Minibinder designs against an Alphaproteobacteria outer membrane beta-barrel protein

The target was an outer membrane beta-barrel protein from Alphaproteobacteria, with the sequence: MFSALLLALPATPVLAGEATGGPRAELRGGVAWSEDHTDPVAGVAAGYDFDLGDHTFLGAEISGEKILAEDTFVELALTARLGTAVSKKGSVFANGGYTFTHHGDGPHVGLGYEHHLGHGGTYISAEYRHVFVDHHETNAITIGIGTFF

The starting minibinder had the sequence: GPLERPLRAAEAALAAAERVEAYLDRMPDDSPFVDERDIAQRFVRVARSVLRDLIPALREEIRRRQ

A model of the two together, with the target as the first chain:
Amino acid sequence: MFSALLLALPATPVLAGEATGGPRAELRGGVAWSEDHTDPVAGVAAGYDFDLGDHTFLGAEISGEKILAEDTFVELALTARLGTAVSKKGSVFANGGYTFTHHGDGPHVGLGYEHHLGHGGTYISAEYRHVFVDHHETNAITIGIGTFF
Amino acid sequence: GPLERPLRAAEAALAAAERVEAYLDRMPDDSPFVDERDIAQRFVRVARSVLRDLIPALREEIRRRQ
Repeated sequence: MFSALLLALPATPVLAGEATGGPRAELRGGVAWSEDHTDPVAGVAAGYDFDLGDHTFLGAEISGEKILAEDTFVELALTARLGTAVSKKGSVFANGGYTFTHHGDGPHVGLGYEHHLGHGGTYISAEYRHVFVDHHETNAITIGIGTFF
Repeated sequence: GPLERPLRAAEAALAAAERVEAYLDRMPDDSPFVDERDIAQRFVRVARSVLRDLIPALREEIRRRQ
């Protein structure tokens, strides 16, 4: 229903590559920041992409990330993502979901890019994510390496 | 068909979520990992609830396509 509306946007670029469907796993790292602190962050994710056709995909993901600083706790997230190929090997995506933290839980949004390396399902990614937890909003930029299998 | 693979993945994920929830529920309150447990319990309970709704929806859609 709302997925059909999103599919009405022009997805006609002949440059678009093949969307990779199915399960995936990813390691990610980068920097996370809030009003008071900037720290390294590392995490892992697993997900499943459903190929919608026209080089477009809808995916589900779980992830755990840890800000690598004193007195931090793991953050866990449930995420949906929607993306489209923009070149033979690259896709852009937007995502949103819910993040569970020591300070409380809240929604998150993000945008990213995924670049496939050859034909084996391996990829690199870059993502910006903003987490809306009252009084503890965080931003992160991460680079990931992952694979479909 | 195209929905069988996602359905099997969702079923496996639900089984895993239920096992993880059982482990977390048995973790004592004096564990050094109690804060991580509390975060994970909220996460897994939502994930399990979503999967319990998703699986019948996938099964129904597969049935409709037959």

All structures and binding effects described here were computed, and none were measured.

Round 1 put methionine in place of binder Leu3 and tyrosine in place of Phe43, and predicted affinity was far lower. Leu3 had no lasting contact, whereas Phe43, on the second helix, lay against target Ile62, Leu76, Ala77, Leu78 and Phe100. The variant could not be placed reliably. A hydroxyl may suit that nonpolar strand surface poorly, though neither replacement was tested alone.

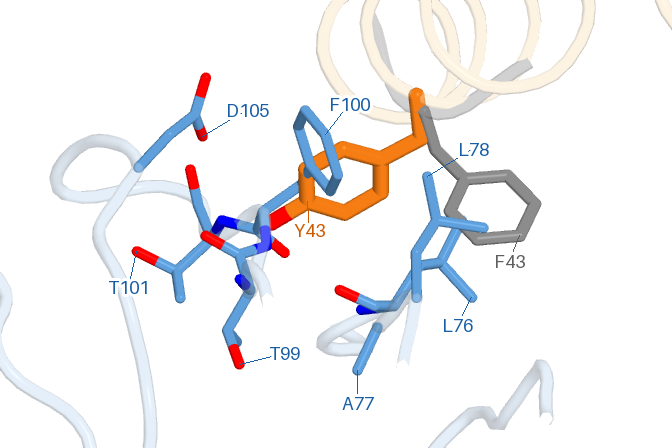
Tyrosine in place of Phe43, overlaid on the earlier pose near target Leu76, Leu78 and Phe100, with the old side chain gray, the new one orange and target residues blue. Dashes in these pictures mark polar contacts in a single prediction; some don't hold up in repeat predictions, and the text doesn't count them.

In round 2, proline in place of Arg42 was predicted to be severely damaging. The arginine had rested on target Phe100, hydrogen-bonded to the Thr101 backbone and formed a salt bridge with Asp105. Proline can supply neither polar interaction and tends to disrupt helices, which probably explains why no clear binding mode emerged.

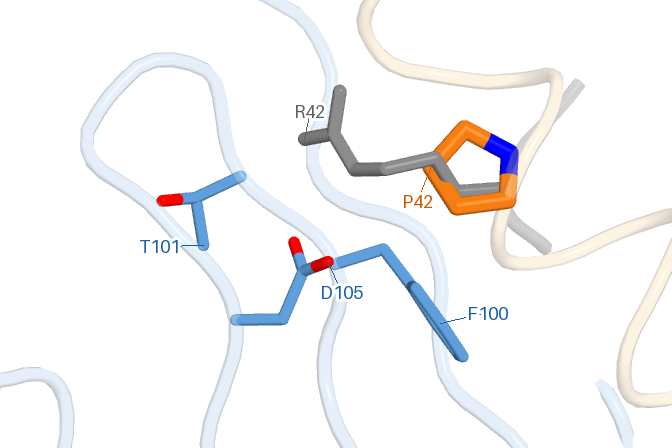
Proline in place of Arg42, overlaid on the earlier pose beside target Phe100, Thr101 and Asp105.

Round 3 combined glycine in place of Pro2 and Ala9 with valine in place of Ile39 and Phe43, and ranked far lower. Pro2 had no regular partner, but Ala9 had touched target Tyr48, and Ile39 had nestled against target Leu76, Phe100, Thr101 and His102. Shrinking these side chains along with Phe43 may have removed too much packing, and the resulting pose was uncertain.

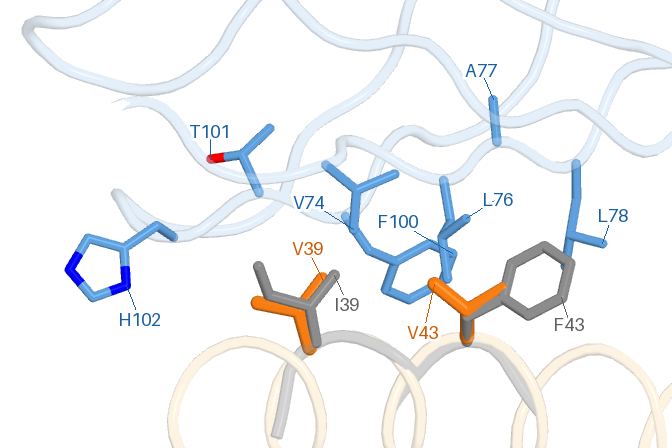
Valine in place of Ile39 and Phe43, overlaid on the earlier pose near target Leu76, Leu78, Phe100 and His102.

Tryptophan in place of Pro6 and leucine in place of Ala40, in round 4, were computed to be strongly unfavorable. Pro6, on the first helix, had sat against target Tyr48 and Phe50, while Ala40 only grazed target Leu76. Either larger residue could have crowded the interface, but no dependable structure was available to show it.

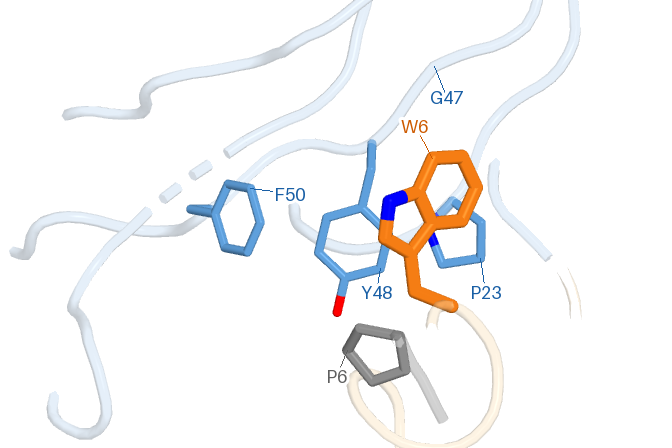
Tryptophan in place of Pro6, near target Tyr48 and Phe50.

With threonine in place of Ile39 in round 5, predicted affinity was much lower, and the binder had no well-defined position. Threonine is branched like isoleucine but smaller and polar. The site between target Leu76, Phe100, Thr101 and His102 therefore seemed to need the fuller hydrocarbon side chain.

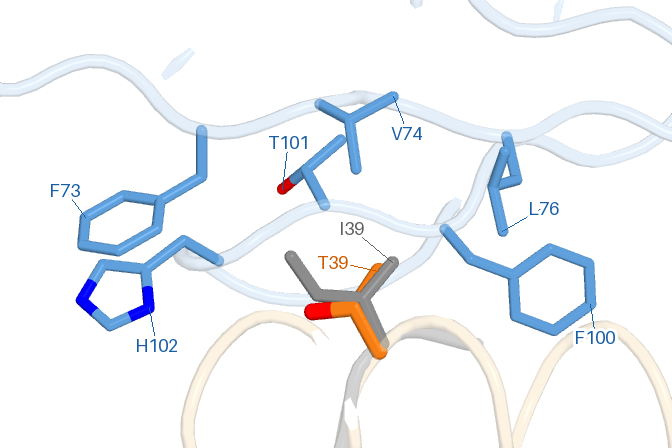
Threonine in place of Ile39, overlaid on the earlier pose near target Leu76, Phe100, Thr101 and His102.

Round 6 tried glutamate in place of Arg42, which ranked far lower and gave no trustworthy pose. Glutamate could not replace the hydrogen bond donated to the backbone of target Thr101, and would probably repel target Asp105, the former salt-bridge partner.

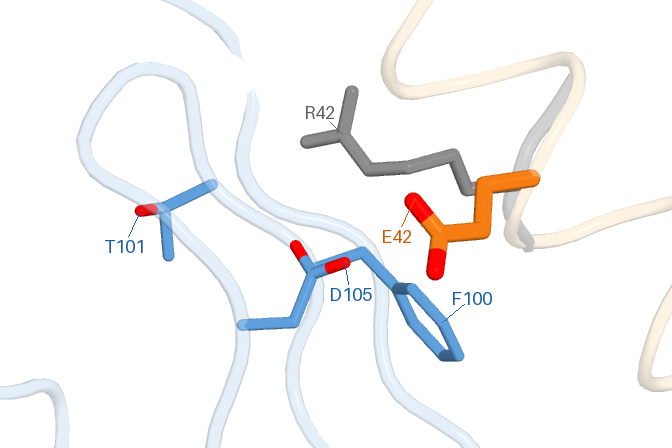
Glutamate in place of Arg42, overlaid on the earlier pose beside target Thr101 and Asp105.

In round 7, leucine in place of Ile39 and isoleucine in place of Phe43 were predicted to be highly damaging. Both original residues had lain on target Leu76 and Phe100, and the variant's placement was unresolved. Since both replacements were hydrophobic, shape probably mattered as well at one or both positions.

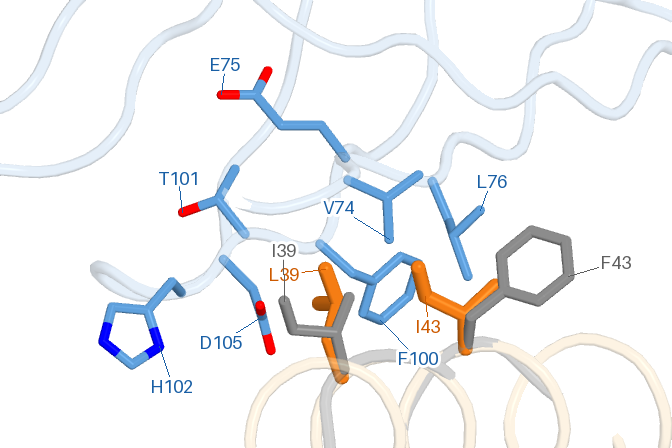
Leucine in place of Ile39 and isoleucine in place of Phe43, overlaid on the earlier pose near target Leu76 and Phe100.

Round 8 paired asparagine in place of Arg42 with methionine in place of Ala47, and predicted affinity was far lower. Asparagine lacks the reach and charge that arginine offered target Asp105, and methionine added bulk where alanine had met target Leu78. With no credible complex, their effects could not be separated.

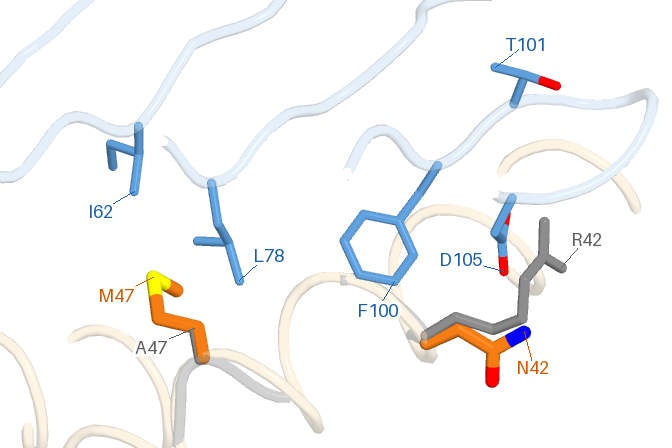
Asparagine in place of Arg42 and methionine in place of Ala47, overlaid on the earlier pose near target Leu78 and Asp105.

Glutamate in place of Arg5 and tyrosine in place of Asp35 ranked lower in round 9. Arg5 had hydrogen-bonded to the backbone of target Phe149, whereas glutamate only brushed target Tyr48, and the binder shifted. Tyr35 kept the aspartate's contacts with target Phe73 and His102, so the lost hydrogen bond was a plausible cause.

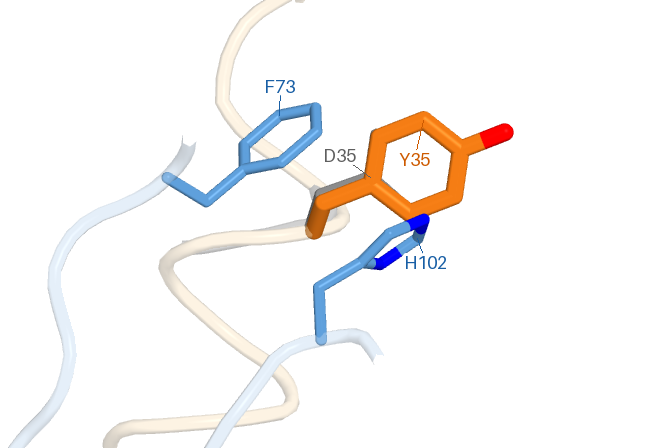
Tyrosine in place of Asp35 beside target Phe73 and His102, with the old binder overlaid on the new pose.

In round 10, histidine in place of Leu3 was predicted to be tolerated, with little change in rank. The pose moved, but neither residue held a contact with the target. The starting design remained the parent sequence.

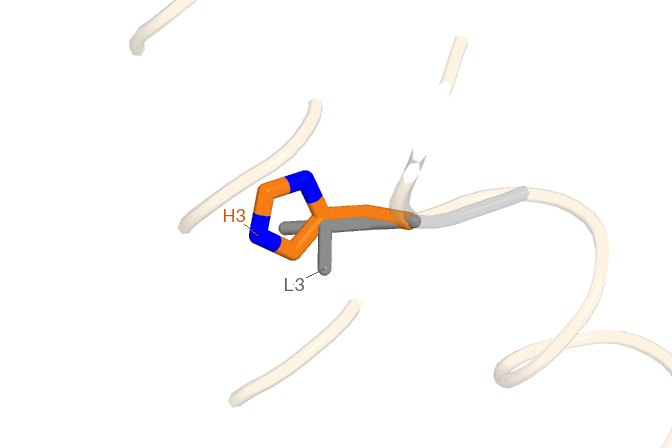
Histidine in place of Leu3, with the old binder overlaid on the new pose and no target residue close enough to draw.

Round 11 tested tyrosine in place of Asp35 alone, and predicted affinity was higher. Its partners were still Phe73 and His102 in the target's loops, but an aromatic ring probably fitted those rings better than a small carboxylate did. This also pointed to Glu5 as the liability in round 9. The variant became the parent sequence.

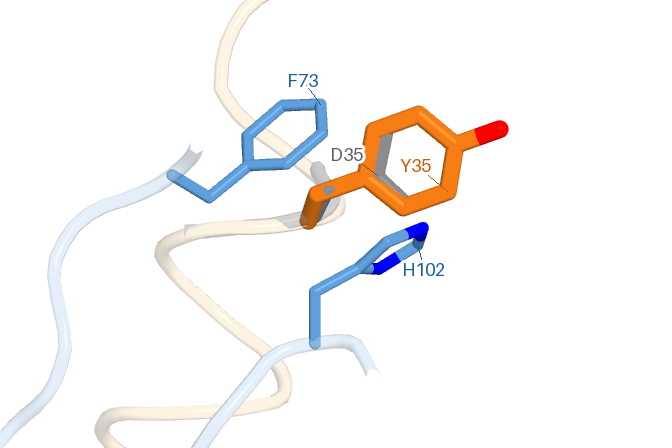
Tyrosine in place of Asp35, beside target Phe73 and His102.

Proline in place of Ala9 and glutamine in place of Val46 were computed to be unfavorable in round 12. Position 9 still touched target Tyr48, and position 46 still met target Leu78 and Phe100, but the binder moved and Arg5 lost its hydrogen bond to target Phe149. Proline may have distorted the first helix, or the polar amide may have suited its nonpolar neighbors poorly.

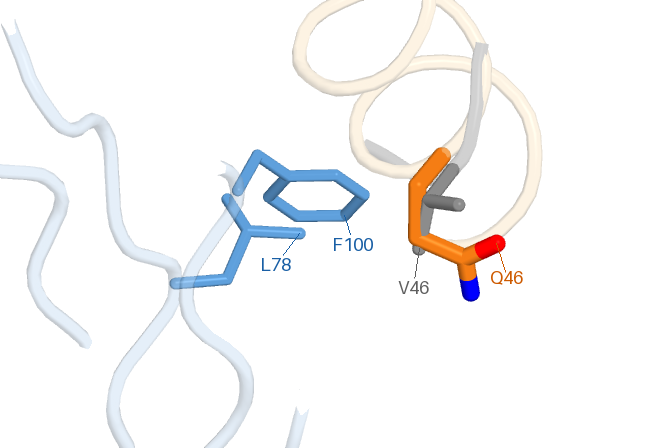
Glutamine in place of Val46, beside target Leu78 and Phe100.

Round 13 put aspartate in place of Tyr35, methionine in place of Phe43, lysine in place of Arg48 and proline in place of Ser49, and ranked about level. Asp35 touched the same loop residues as tyrosine, and binder positions 48 and 49 stayed clear of the target. Met43 kept the phenylalanine's contacts except target Ala77, suggesting that a long, flexible nonpolar chain could cover this patch. The parent sequence was retained.

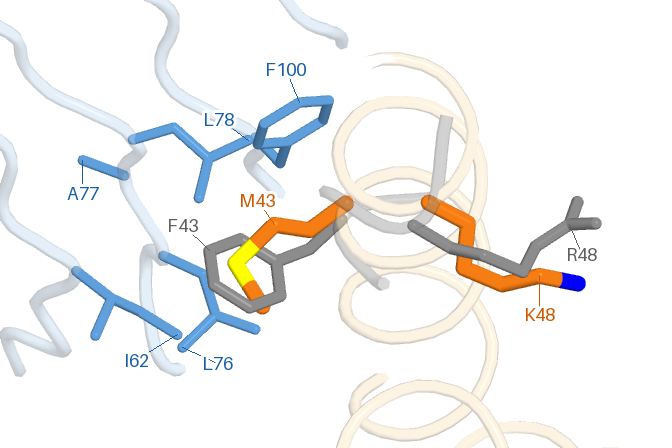
Methionine in place of Phe43 and lysine in place of Arg48, with target Ile62, Leu76, Leu78 and Phe100.

Leucine in place of Arg42, in round 14, ranked far lower and left the pose undetermined. Leucine might still pack against target Phe100 but cannot bond to Thr101 or Asp105, so nonpolar contact alone was apparently insufficient here.

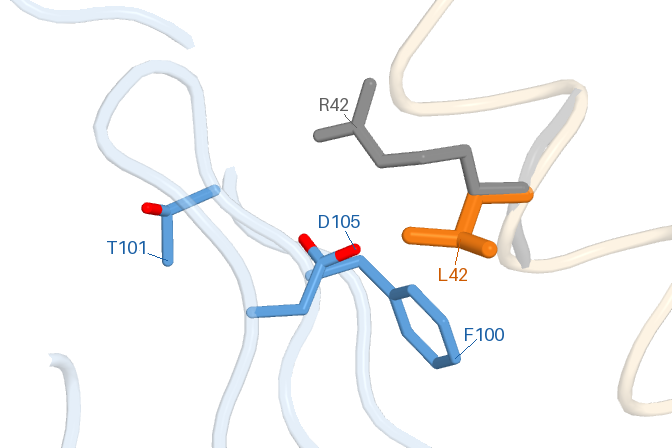
Leucine in place of Arg42, overlaid on the earlier pose beside target Phe100, Thr101 and Asp105.

In round 15, glycine in place of Ser49 and alanine in place of Asp53 were predicted to be advantageous. The pose shifted, but neither second-helix position had a persistent target contact before or after, so contacts did not explain the gain. Both replacements entered the parent sequence.

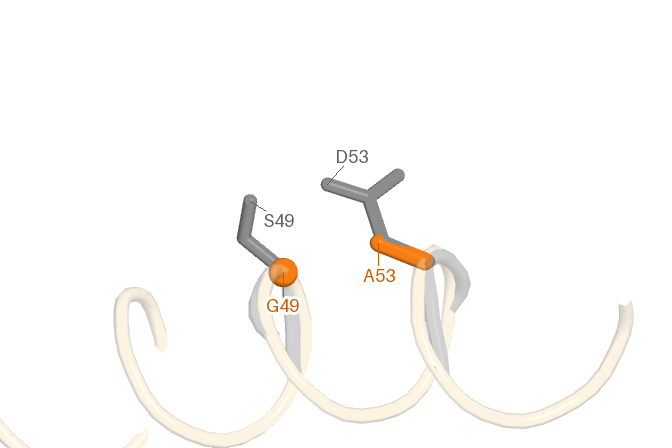
Glycine in place of Ser49 and alanine in place of Asp53, with the old binder overlaid on the new pose and no target residue close enough to draw.

Round 16 introduced isoleucine in place of Arg5 and methionine in place of Ala9, leaving predicted affinity essentially unchanged. Arg5 had by then both leaned on target Tyr48 and bonded to Phe149, while isoleucine only skimmed Tyr48 in a shifted pose. Met9 reached target Pro23 as well as Tyr48, perhaps offsetting that loss. Neither replacement was kept.

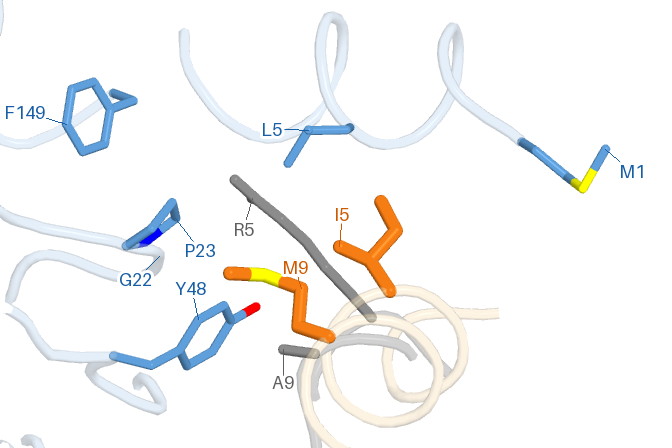
Isoleucine in place of Arg5 and methionine in place of Ala9, near target Pro23, Tyr48 and Phe149.

Round 17 put phenylalanine in place of Pro2, aspartate in place of Pro6, arginine in place of Glu36 and lysine in place of Arg42, and was computed to be very unfavorable. Pro2 had lightly touched target Phe50, Pro6 had met Tyr48 and Phe50, and Glu36 had rested on Phe73. No convincing pose remained. Lysine kept the positive charge without arginine's hydrogen-bonding geometry, but a carboxylate at position 6 or either other change could also have been responsible.

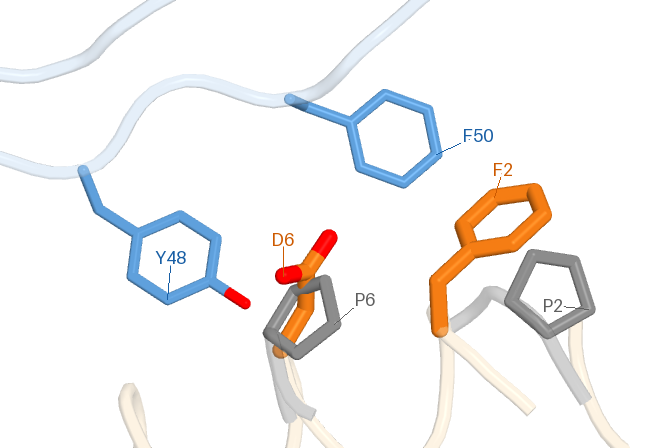
Phenylalanine in place of Pro2 and aspartate in place of Pro6, overlaid on the earlier pose near target Tyr48 and Phe50.

Round 18 combined glutamate in place of Arg5, valine in place of Ala9, leucine in place of Phe33 and phenylalanine in place of Val46, and predicted affinity was higher. In a shifted pose, Glu5 gave up the arginine's bond to target Phe149, hydrogen-bonded to Tyr48 and packed against Tyr48 and Phe50. Val9 added target Phe50 to its Tyr48 contact, and Phe46 reached target Tyr98 as well as Leu78 and Phe100. The binder's loop residue 33 lost a faint contact with target Met1, and Pro6, Glu36 and Ala47 came away from target Tyr48, Phe73 and Leu78, respectively. Broader packing on the aromatic residues may have outweighed these losses, though no single replacement could be credited. The contrast with round 9 suggested that the effect of Glu5 depended on its surroundings. All four were kept.

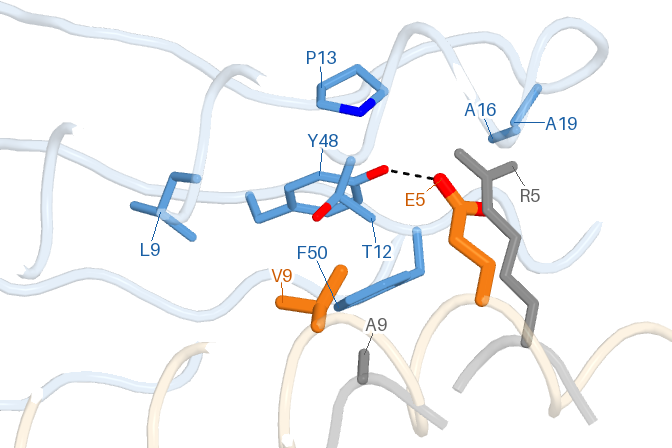
Glutamate in place of Arg5 and valine in place of Ala9, near target Tyr48 and Phe50.

This design was the best overall and ranked far higher than the start, with a confidently predicted interface. It carried Glu5, Val9, Leu33, Tyr35, Phe46, Gly49 and Ala53 in the sequence: GPLEEPLRVAEAALAAAERVEAYLDRMPDDSPLVYERDIAQRFVRFARGVLRALIPALREEIRRRQ

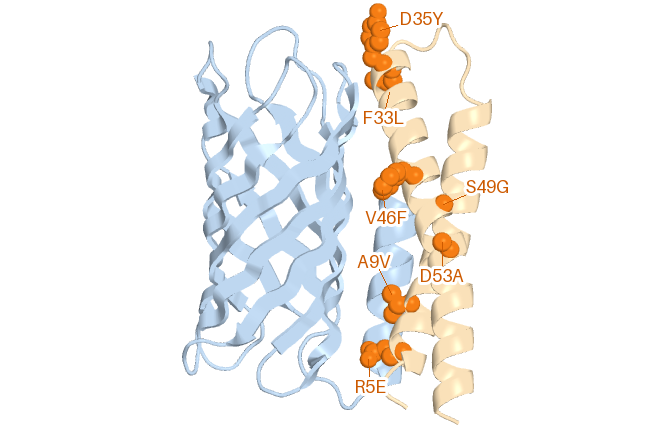
The whole final complex, with the target pale blue, the binder pale orange and side chains that differ from the start as orange spheres.

The predictions favored a second helix that covered the target's nonpolar strand surface around Leu76, Leu78 and Phe100 with Ile39, Phe43 and Phe46, anchored by Arg42 bonding to target Thr101 and Asp105. Methionine was tolerated at position 43 in one combination, and tyrosine was preferred to aspartate at 35, against target Phe73 and His102. On the first helix, Glu5, Pro6 and Val9 together covered target Tyr48 and Phe50, although Glu5 appeared costly in another background. The clearest things to avoid were replacing Arg42 and putting a small polar residue at 39. Tyrosine or beta-branched residues at 43, tryptophan or aspartate at 6, proline at 9 and glutamine at 46 also appeared only in lower-ranking designs, but always alongside other replacements.